Mutating a nanobody against the Toprim domain of RecR

The starting design is a 120-residue nanobody (VHH), modelled against the helices and adjoining loops of the Toprim domain of Pseudomonas aeruginosa recombination protein RecR.

Target sequence: SLLCVVEGPLDVFAVEQTGYRGRYFVLKGHLSPLDGLGPEAIGIPELEARIRDGAFSEVILATNPTVEGEATAHYIAQLLAGRGLTLSRIAHGVP

Starting nanobody: QLQLVESGGGLVQPGGSLRLSCEASGFTFSTAAMAWYRQAPGKQRELVAFINPGGSAAYADSVKGRFTISRDNAKNTVYLQMNSLRPEDTAIYYCAKLVPTRDYRLDIYWGKGTPVTVSS

This is the structural model for those sequences.
Amino acid sequence: SLLCVVEGPLDVFAVEQTGYRGRYFVLKGHLSPLDGLGPEAIGIPELEARIRDGAFSEVILATNPTVEGEATAHYIAQLLAGRGLTLSRIAHGVP
Amino acid sequence: QLQLVESGGGLVQPGGSLRLSCEASGFTFSTAAMAWYRQAPGKQRELVAFINPGGSAAYADSVKGRFTISRDNAKNTVYLQMNSLRPEDTAIYYCAKLVPTRDYRLDIYWGKGTPVTVSS
């Protein structure tokens, strides 16, 4: 099954427009370490736990096409590397 | 020993251009995510541009369309092309290596910085 990772609840709507019908994990924003928004603050440990406990075959990193969104996607991809998951990146834009 | 050495900063008039370079050593450059940050006097350091190992890039809204980050893995170098410069771009620009860790931290390794002044 598929898990789509987004930065916030409104992003679910944008991904739905592409025809995606899988499951979502909604972060609490994006990485901004100099502003105190590190991996724990935005829910990355919870994401890893969801993936560890679930039966997902693919994780879609759908954070925003911003500098923070790309950094967040990169972090998550490195965290999840080597787990037998297919990792993909979709940078959704403003519709 | 990890080193990031920036160059190319200087004084430029509004509307002008500069190209910053960051030469990296002491790690496998081709697999590293790299970034440029900047810090204006009296302000917090801010992320300006980010580039994945594969070359995908992203930008802060304040520089989008004017700045381009790129990398040359053969030369272990990341670049920042800055066009249409404005006085508000005046800052010390820092090359950075972003290192995710498995204990839920993001480590940042900094260069020494290169000053950029945009004024007439």
């Amino acid at each position: 099954s598929l898990l789509c990772v987004v930065e916030g609840p409104l992003d679910v709507f944008a991904v739905e427009q592409t025809g995606y019908r899988g499951r979502y994990f909604v972060l609490k924003g994006h990485l901004s370490p100099l502003d105190g928004l590190g991996p724990e603050a935005i829910g990355i440990p919870e994401l890893e736990a969801r993936i560890r406990d679930g039966a997902f075959s693919e994780v879609i990193l759908a954070t925003n096409p911003t500098v923070e969104g790309e950094a967040t996607a990169h972090y998550i991809a490195q965290l999840l590397a080597g787990r037998g998951l297919t990792l993909s990146r979709i940078a959704h834009g403003v519709p | 020993q990890l080193q990031l050495v920036e160059s190319g900063g200087g004084l430029v008039q509004p509307g002008g251009s500069l190209r910053l370079s960051c030469e990296a050593s002491g790690f496998t450059f081709s697999t590293a995510a790299m970034a440029w940050y900047r810090q204006a006097p009296g302000k917090q350091r801010e992320l300006v541009a980010f580039i994945n190992p594969g070359g995908s890039a992203a930008y802060a809204d304040s520089v989008k369309g004017r700045f381009t980050i790129s990398r040359d893995n053969a030369k272990n170098t990341v670049y920042l092309q800055m066009n249409s410069l404005r006085p508000e771009d005046t800052a010390i620009y820092y090359c950075a290596k972003l290192v995710p860790t498995r204990d839920y931290r993001l480590d940042i390794y900094w260069g020494k910085g290169t000053p950029v002044t945009v004024s007439s």

Numbering is sequential along each chain, with no antibody scheme. The binder's Ala33, Leu47, Phe50, Pro53 and Ala58 cover the target helix bearing Val67, Glu70, Ala71 and His74. CDR3 gathers around target Tyr75 and extends its own Tyr104 toward target Glu48, while framework residues Tyr37, Arg45 and Trp110 surround target Leu34. Nothing here is measured: the structures are predicted, and each mutation's effect is inferred from how the model rates the interface.

1. Ala33 to Gln, Pro53 to Ser and Ala58 to Leu together probably make the nanobody less likely to bind, by the model. Originally, the first two rest on target His74 and the third on target Val67 and Glu70. Larger side chains may crowd that helix, but the mutant cannot be placed reliably, and no single mutation can be blamed.

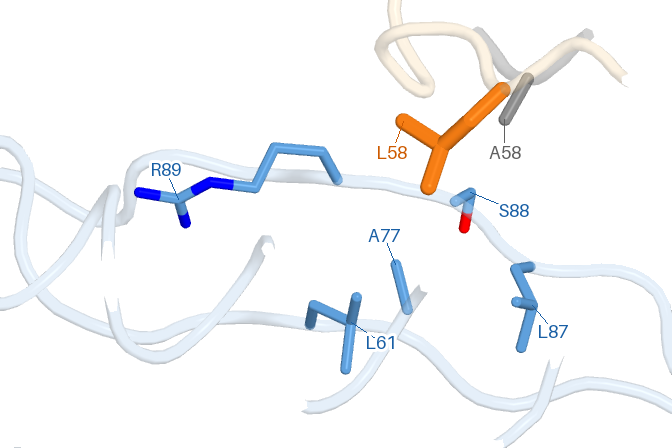
Ala58 to Leu near target Leu61, Ala77 and Leu87, with the old binder overlaid on the new pose, the old side chain gray, the new one orange and target residues blue. Dashes in these pictures mark polar contacts in a single prediction; the discussion ignores those that don't recur across predictions.

2. Arg105 to Met is predicted to be damaging, with some doubt. This CDR3 arginine hydrogen-bonds to target Tyr75 through its backbone. Methionine could do the same, and the mutant's pose is uncertain, so the contacts don't explain the result.

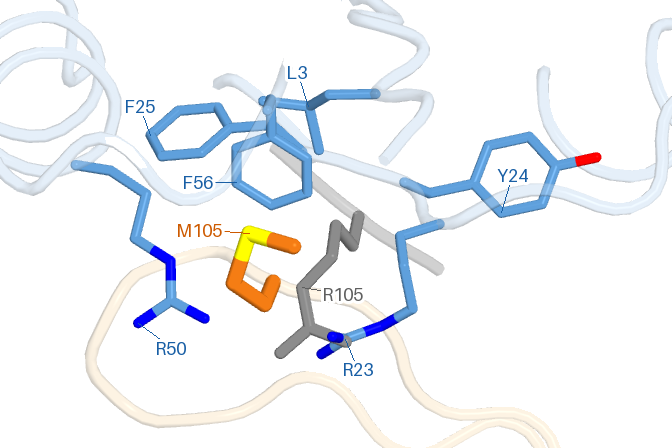
Arg105 to Met near target Arg23, Tyr24 and Phe25, with the old binder overlaid on the new pose.

3. Asn52 to Ser, Leu98 to Arg and Ile108 to Ala are tentatively expected to hurt. Before mutation, Asn52 grazes target Glu70 and His74, Ile108 grazes target Leu34, and Leu98 has no consistent partner. A charge at 98 may suit the largely nonpolar surroundings poorly, though there is no dependable pose to check.

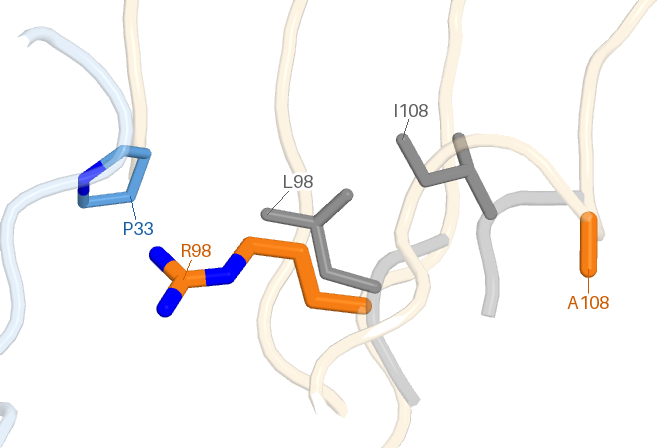
Leu98 to Arg and Ile108 to Ala near target Pro33, with the old binder overlaid on the new pose.

4. With Arg105 to Phe, binding is probably less likely, by the model. The mutant has no settled placement, so the fate of the backbone bond to target Tyr75 is unknown. Two hydrophobic replacements now point the same way, suggesting that this position prefers a polar or charged residue.

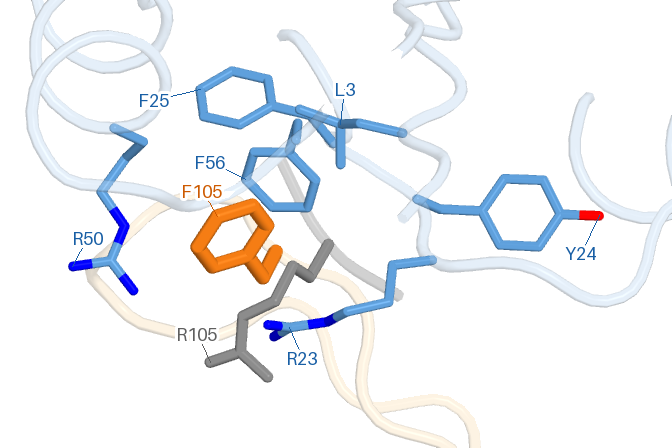
Arg105 to Phe near target Tyr24, Phe25 and Phe56, with the old binder overlaid on the new pose.

5. Ala33 to Asn, Tyr104 to Leu and Leu106 to Ile are predicted to be damaging, though not conclusively. Tyr104 lies against target Ile44, Pro45, Glu48 and Leu79, giving Glu48 a hydrogen bond that a leucine side chain cannot. Ala33 meets target His74, and Leu106 meets target Tyr75. With all three altered and the new pose unreliable, the cause stays open.

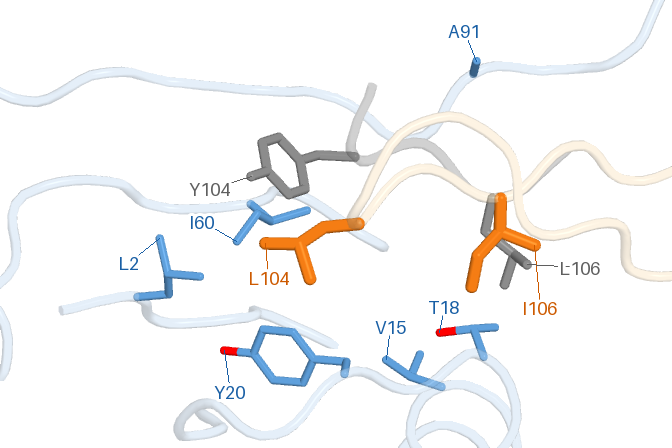
Tyr104 to Leu and Leu106 to Ile near target Val15, Thr18 and Tyr20, with the old binder overlaid on the new pose.

6. Thr101 to Trp probably lowers the modelled likelihood of binding, so the starting design remains the best so far. Thr101 makes a backbone hydrogen bond to target Tyr75. A bulky indole might disturb the loop shape behind that bond, but the model offers no trustworthy complex.

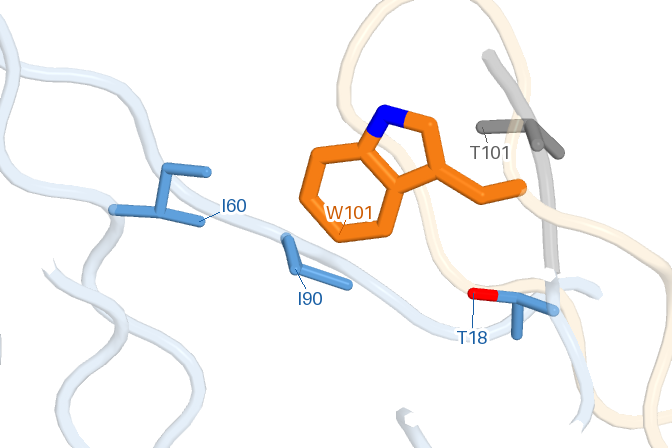
Thr101 to Trp near target Thr18, Ile60 and Ile90, with the old binder overlaid on the new pose.

7. Asn52 to Ser, Leu98 to Trp and Ile108 to Leu make the design far more likely to bind, by the model, and all three are carried forward. Where Leu98 has no regular contact, tryptophan reaches target Leu31, Pro33 and Ala71. Leu108 sits against target Pro33 and Leu34, replacing a glancing contact, while Ser52 only brushes target His74. Binder Leu106 gains target Pro33 and Pro39, although some CDR3 contacts go, including Thr101's bond to target Tyr75. Fuller coverage of the hydrophobic target loop is a plausible reason. Mutant 3 also has Ser52, so the choices at 98 and 108 are what separate the two.

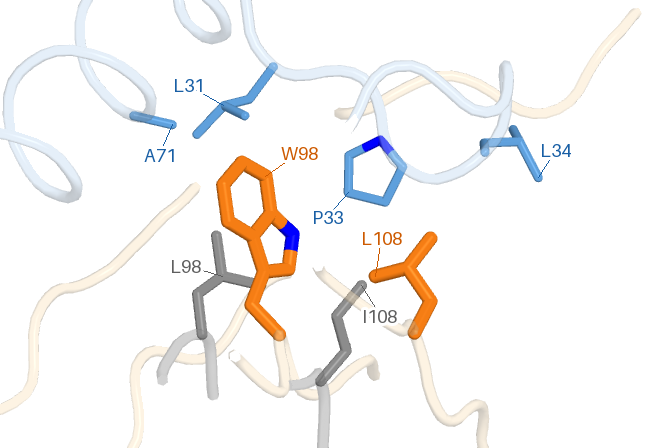
Leu98 to Trp and Ile108 to Leu with target Leu31, Pro33, Leu34 and Ala71.

8. Tyr59 to Leu with Pro100 to Phe is predicted to be advantageous, giving a new best design so far. Position 59 skims target Val67 with either side chain. Phe100 keeps proline's contact with target Tyr75 and adds target His74. Elsewhere, binder Ser56 gains a hydrogen bond to target Glu70, and Tyr104 regains target Leu79. This mutant alone cannot show which mutation is responsible.

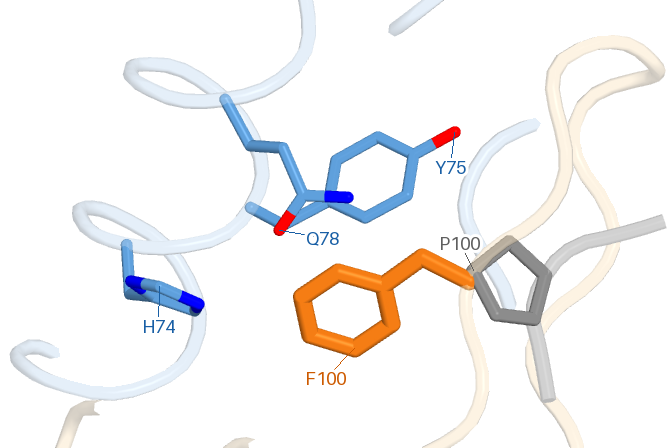
Pro100 to Phe with target His74, Tyr75 and Gln78.

9. Ala33 to Asn and Tyr104 to Asn are predicted to be tolerated, with no clear change, and are not kept. Position 33 trades a faint contact with target His74 for one with Gln78. Asn104 loses tyrosine's reach to target Ile44, Glu48 and Leu79, but stays against Glu40 and Pro45 and bonds backbone to backbone with Glu40. Binder Phe100 also picks up target Leu31 and Pro39, while Ser56 loses its bond to target Glu70. Gains and losses may simply cancel.

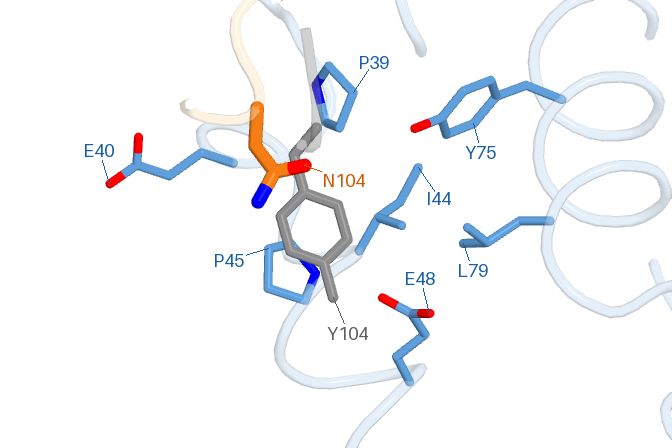
Tyr104 to Asn with target Glu40, Pro45, Glu48 and Leu79.

10. Leu59 to Gln plus Tyr104 to Arg is expected to hurt badly. Gln59 skims target Val67 much as leucine does. Arg104 forms a salt bridge with target Glu48, but gives up target Ile44 and Leu79 and approaches the like-charged target Arg52. Binder Lys64 also loses its hydrogen bond to the backbone of target Pro65. Repulsion could offset the salt bridge, though the polar residue at 59 may be just as responsible.

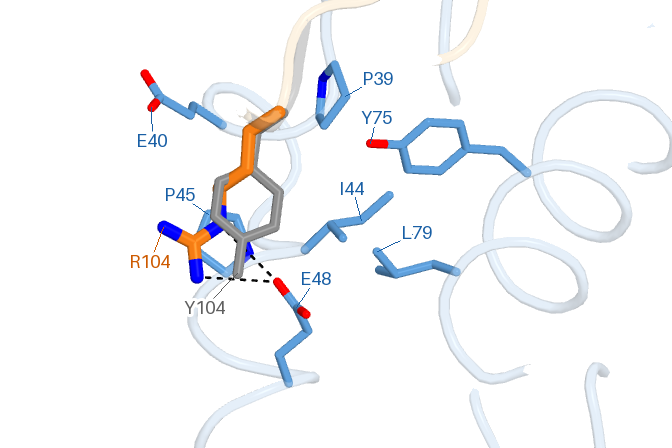
Tyr104 to Arg with target Glu40, Pro45 and Glu48.

11. Ser52 to Asn, Trp98 to Leu and Tyr104 to Phe leave the design far less likely to bind, by the model. No reliable pose emerges. The mutations remove the serine now resting on target His74, the indole covering target Leu31, Pro33 and Ala71, and the hydroxyl that can bond to target Glu48. Losing the indole is an appealing explanation, but it is not isolated.

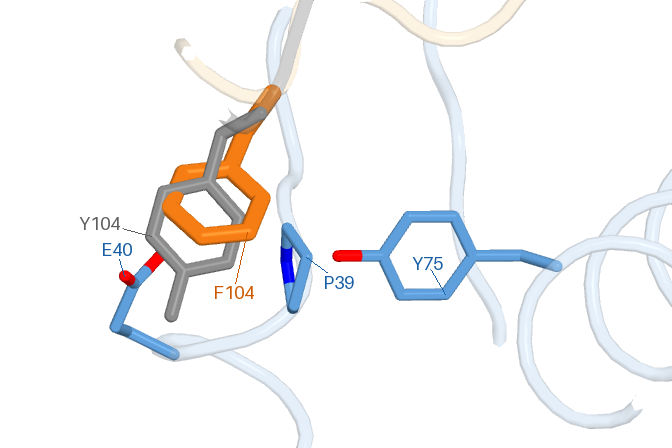
Tyr104 to Phe near target Pro39, Glu40 and Tyr75, with the old binder overlaid on the new pose.

12. Phe100 to Pro is expected to help, and this reversion is kept. Proline holds on to target Tyr75 but gives up His74, and binder Leu106 loses target Leu31, so contacts don't explain the gain. Proline's rigidity may steady CDR3. The design now differs from mutant 7 only by Leu59, which points to that leucine as the useful half of mutant 8.

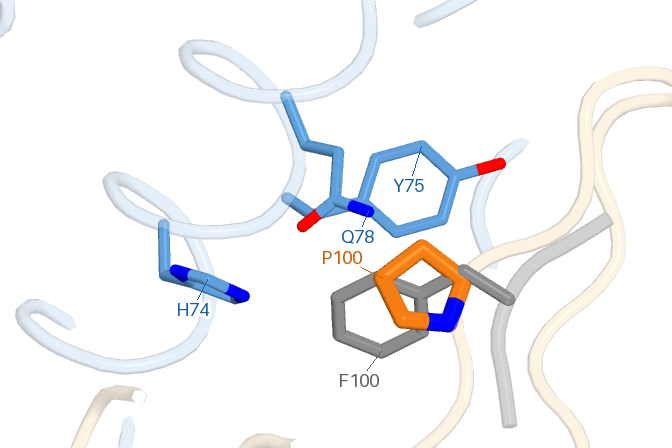
Phe100 to Pro with target His74, Tyr75 and Gln78.

13. Pro53 to Asn and Ala58 to Phe are predicted to be severely damaging. Proline's packing against target His74 gives way to marginal contacts with His74 and Gln78, while Phe58 meets the same target Val67 and Glu70 as alanine. Lost packing at 53 or excess bulk at 58 would each fit mutant 1 as well.

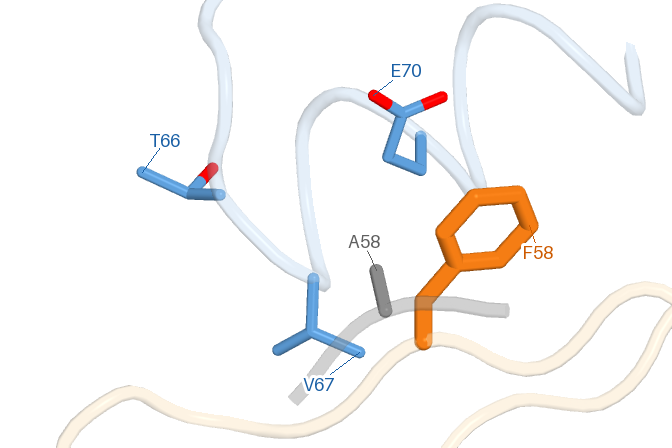
Ala58 to Phe with target Thr66, Val67 and Glu70.

14. Tyr104 to Phe on its own is predicted to be tolerated, about level with the best design so far, and tyrosine stays. The ring still lies against target Pro45, Glu48 and Leu79, without the hydrogen bond to Glu48. That bond therefore looks dispensable, suggesting that mutant 11 suffers mainly from its mutations at 52 and 98.

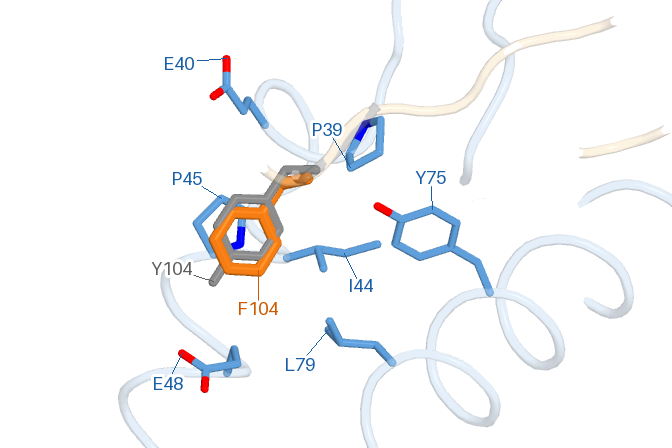
Tyr104 to Phe with target Pro45, Glu48 and Leu79.

15. Ala33 to Met, Ser52 to Asn and Thr101 to Tyr are expected to hurt greatly. Position 33 shifts from target His74 to Tyr75 and Gln78, and binder Pro53 also leaves His74. Unlike serine, Asn52 hydrogen-bonds to target His74 and Gln78, but Tyr101 lacks threonine's backbone bond to target Tyr75. The added bulk may shift the binder along the helix at a cost the new bonds cannot repay.

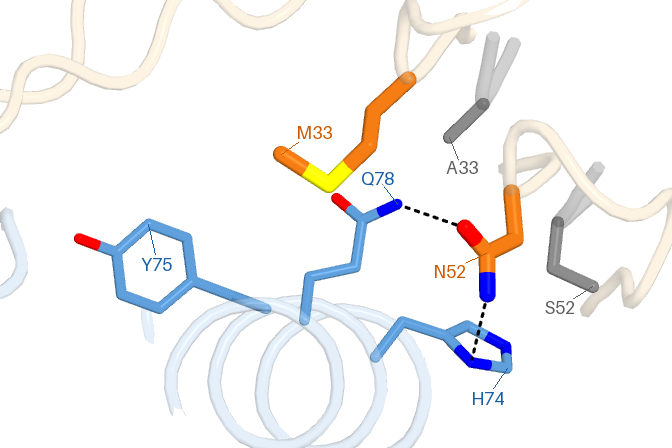
Ala33 to Met and Ser52 to Asn with target His74, Tyr75 and Gln78.

The best design overall is mutant 12, which carries Asn52 to Ser, Tyr59 to Leu, Leu98 to Trp and Ile108 to Leu. By the model, it is far more likely to bind than the starting design, and its interface is predicted with confidence.

Final nanobody: QLQLVESGGGLVQPGGSLRLSCEASGFTFSTAAMAWYRQAPGKQRELVAFISPGGSAALADSVKGRFTISRDNAKNTVYLQMNSLRPEDTAIYYCAKWVPTRDYRLDLYWGKGTPVTVSS

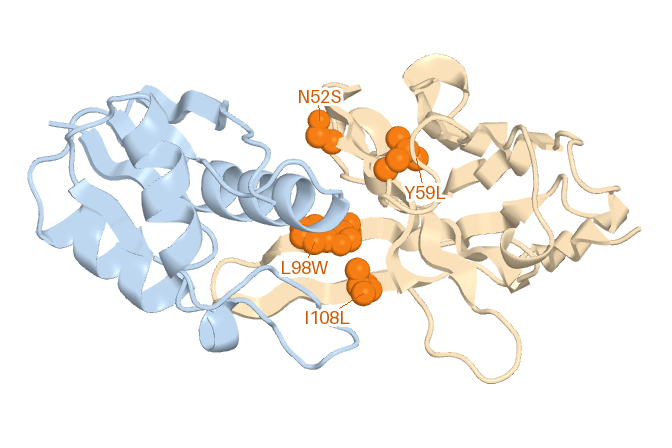
The final complex, with the target pale blue, the binder pale orange and side chains that differ from the start as orange spheres.

For this target, the predictions favor hydrophobic cover over its Leu31, Pro33 and Leu34 loop. Binder Trp98 and Leu108, introduced together, provide it alongside Leu106 and the framework. Against the target helix from Val67 to Tyr75, they favor keeping the binder's Phe50, compact Ala33, Ser52, Pro53 and Ala58, and a CDR3 with Pro100 and the backbone bonds of Thr101 and Arg105. Leucine is preferred at binder position 59, for reasons the contacts don't reveal. Position 104 accepts tyrosine or phenylalanine, and even asparagine when paired with Asn33.

The predictions lean against hydrophobic replacements at binder position 105 and large aromatics at 101. On evidence from combined mutations only, they also discourage bulk at 33 or 58, polar replacements at 53, and arginine at 98 or 104.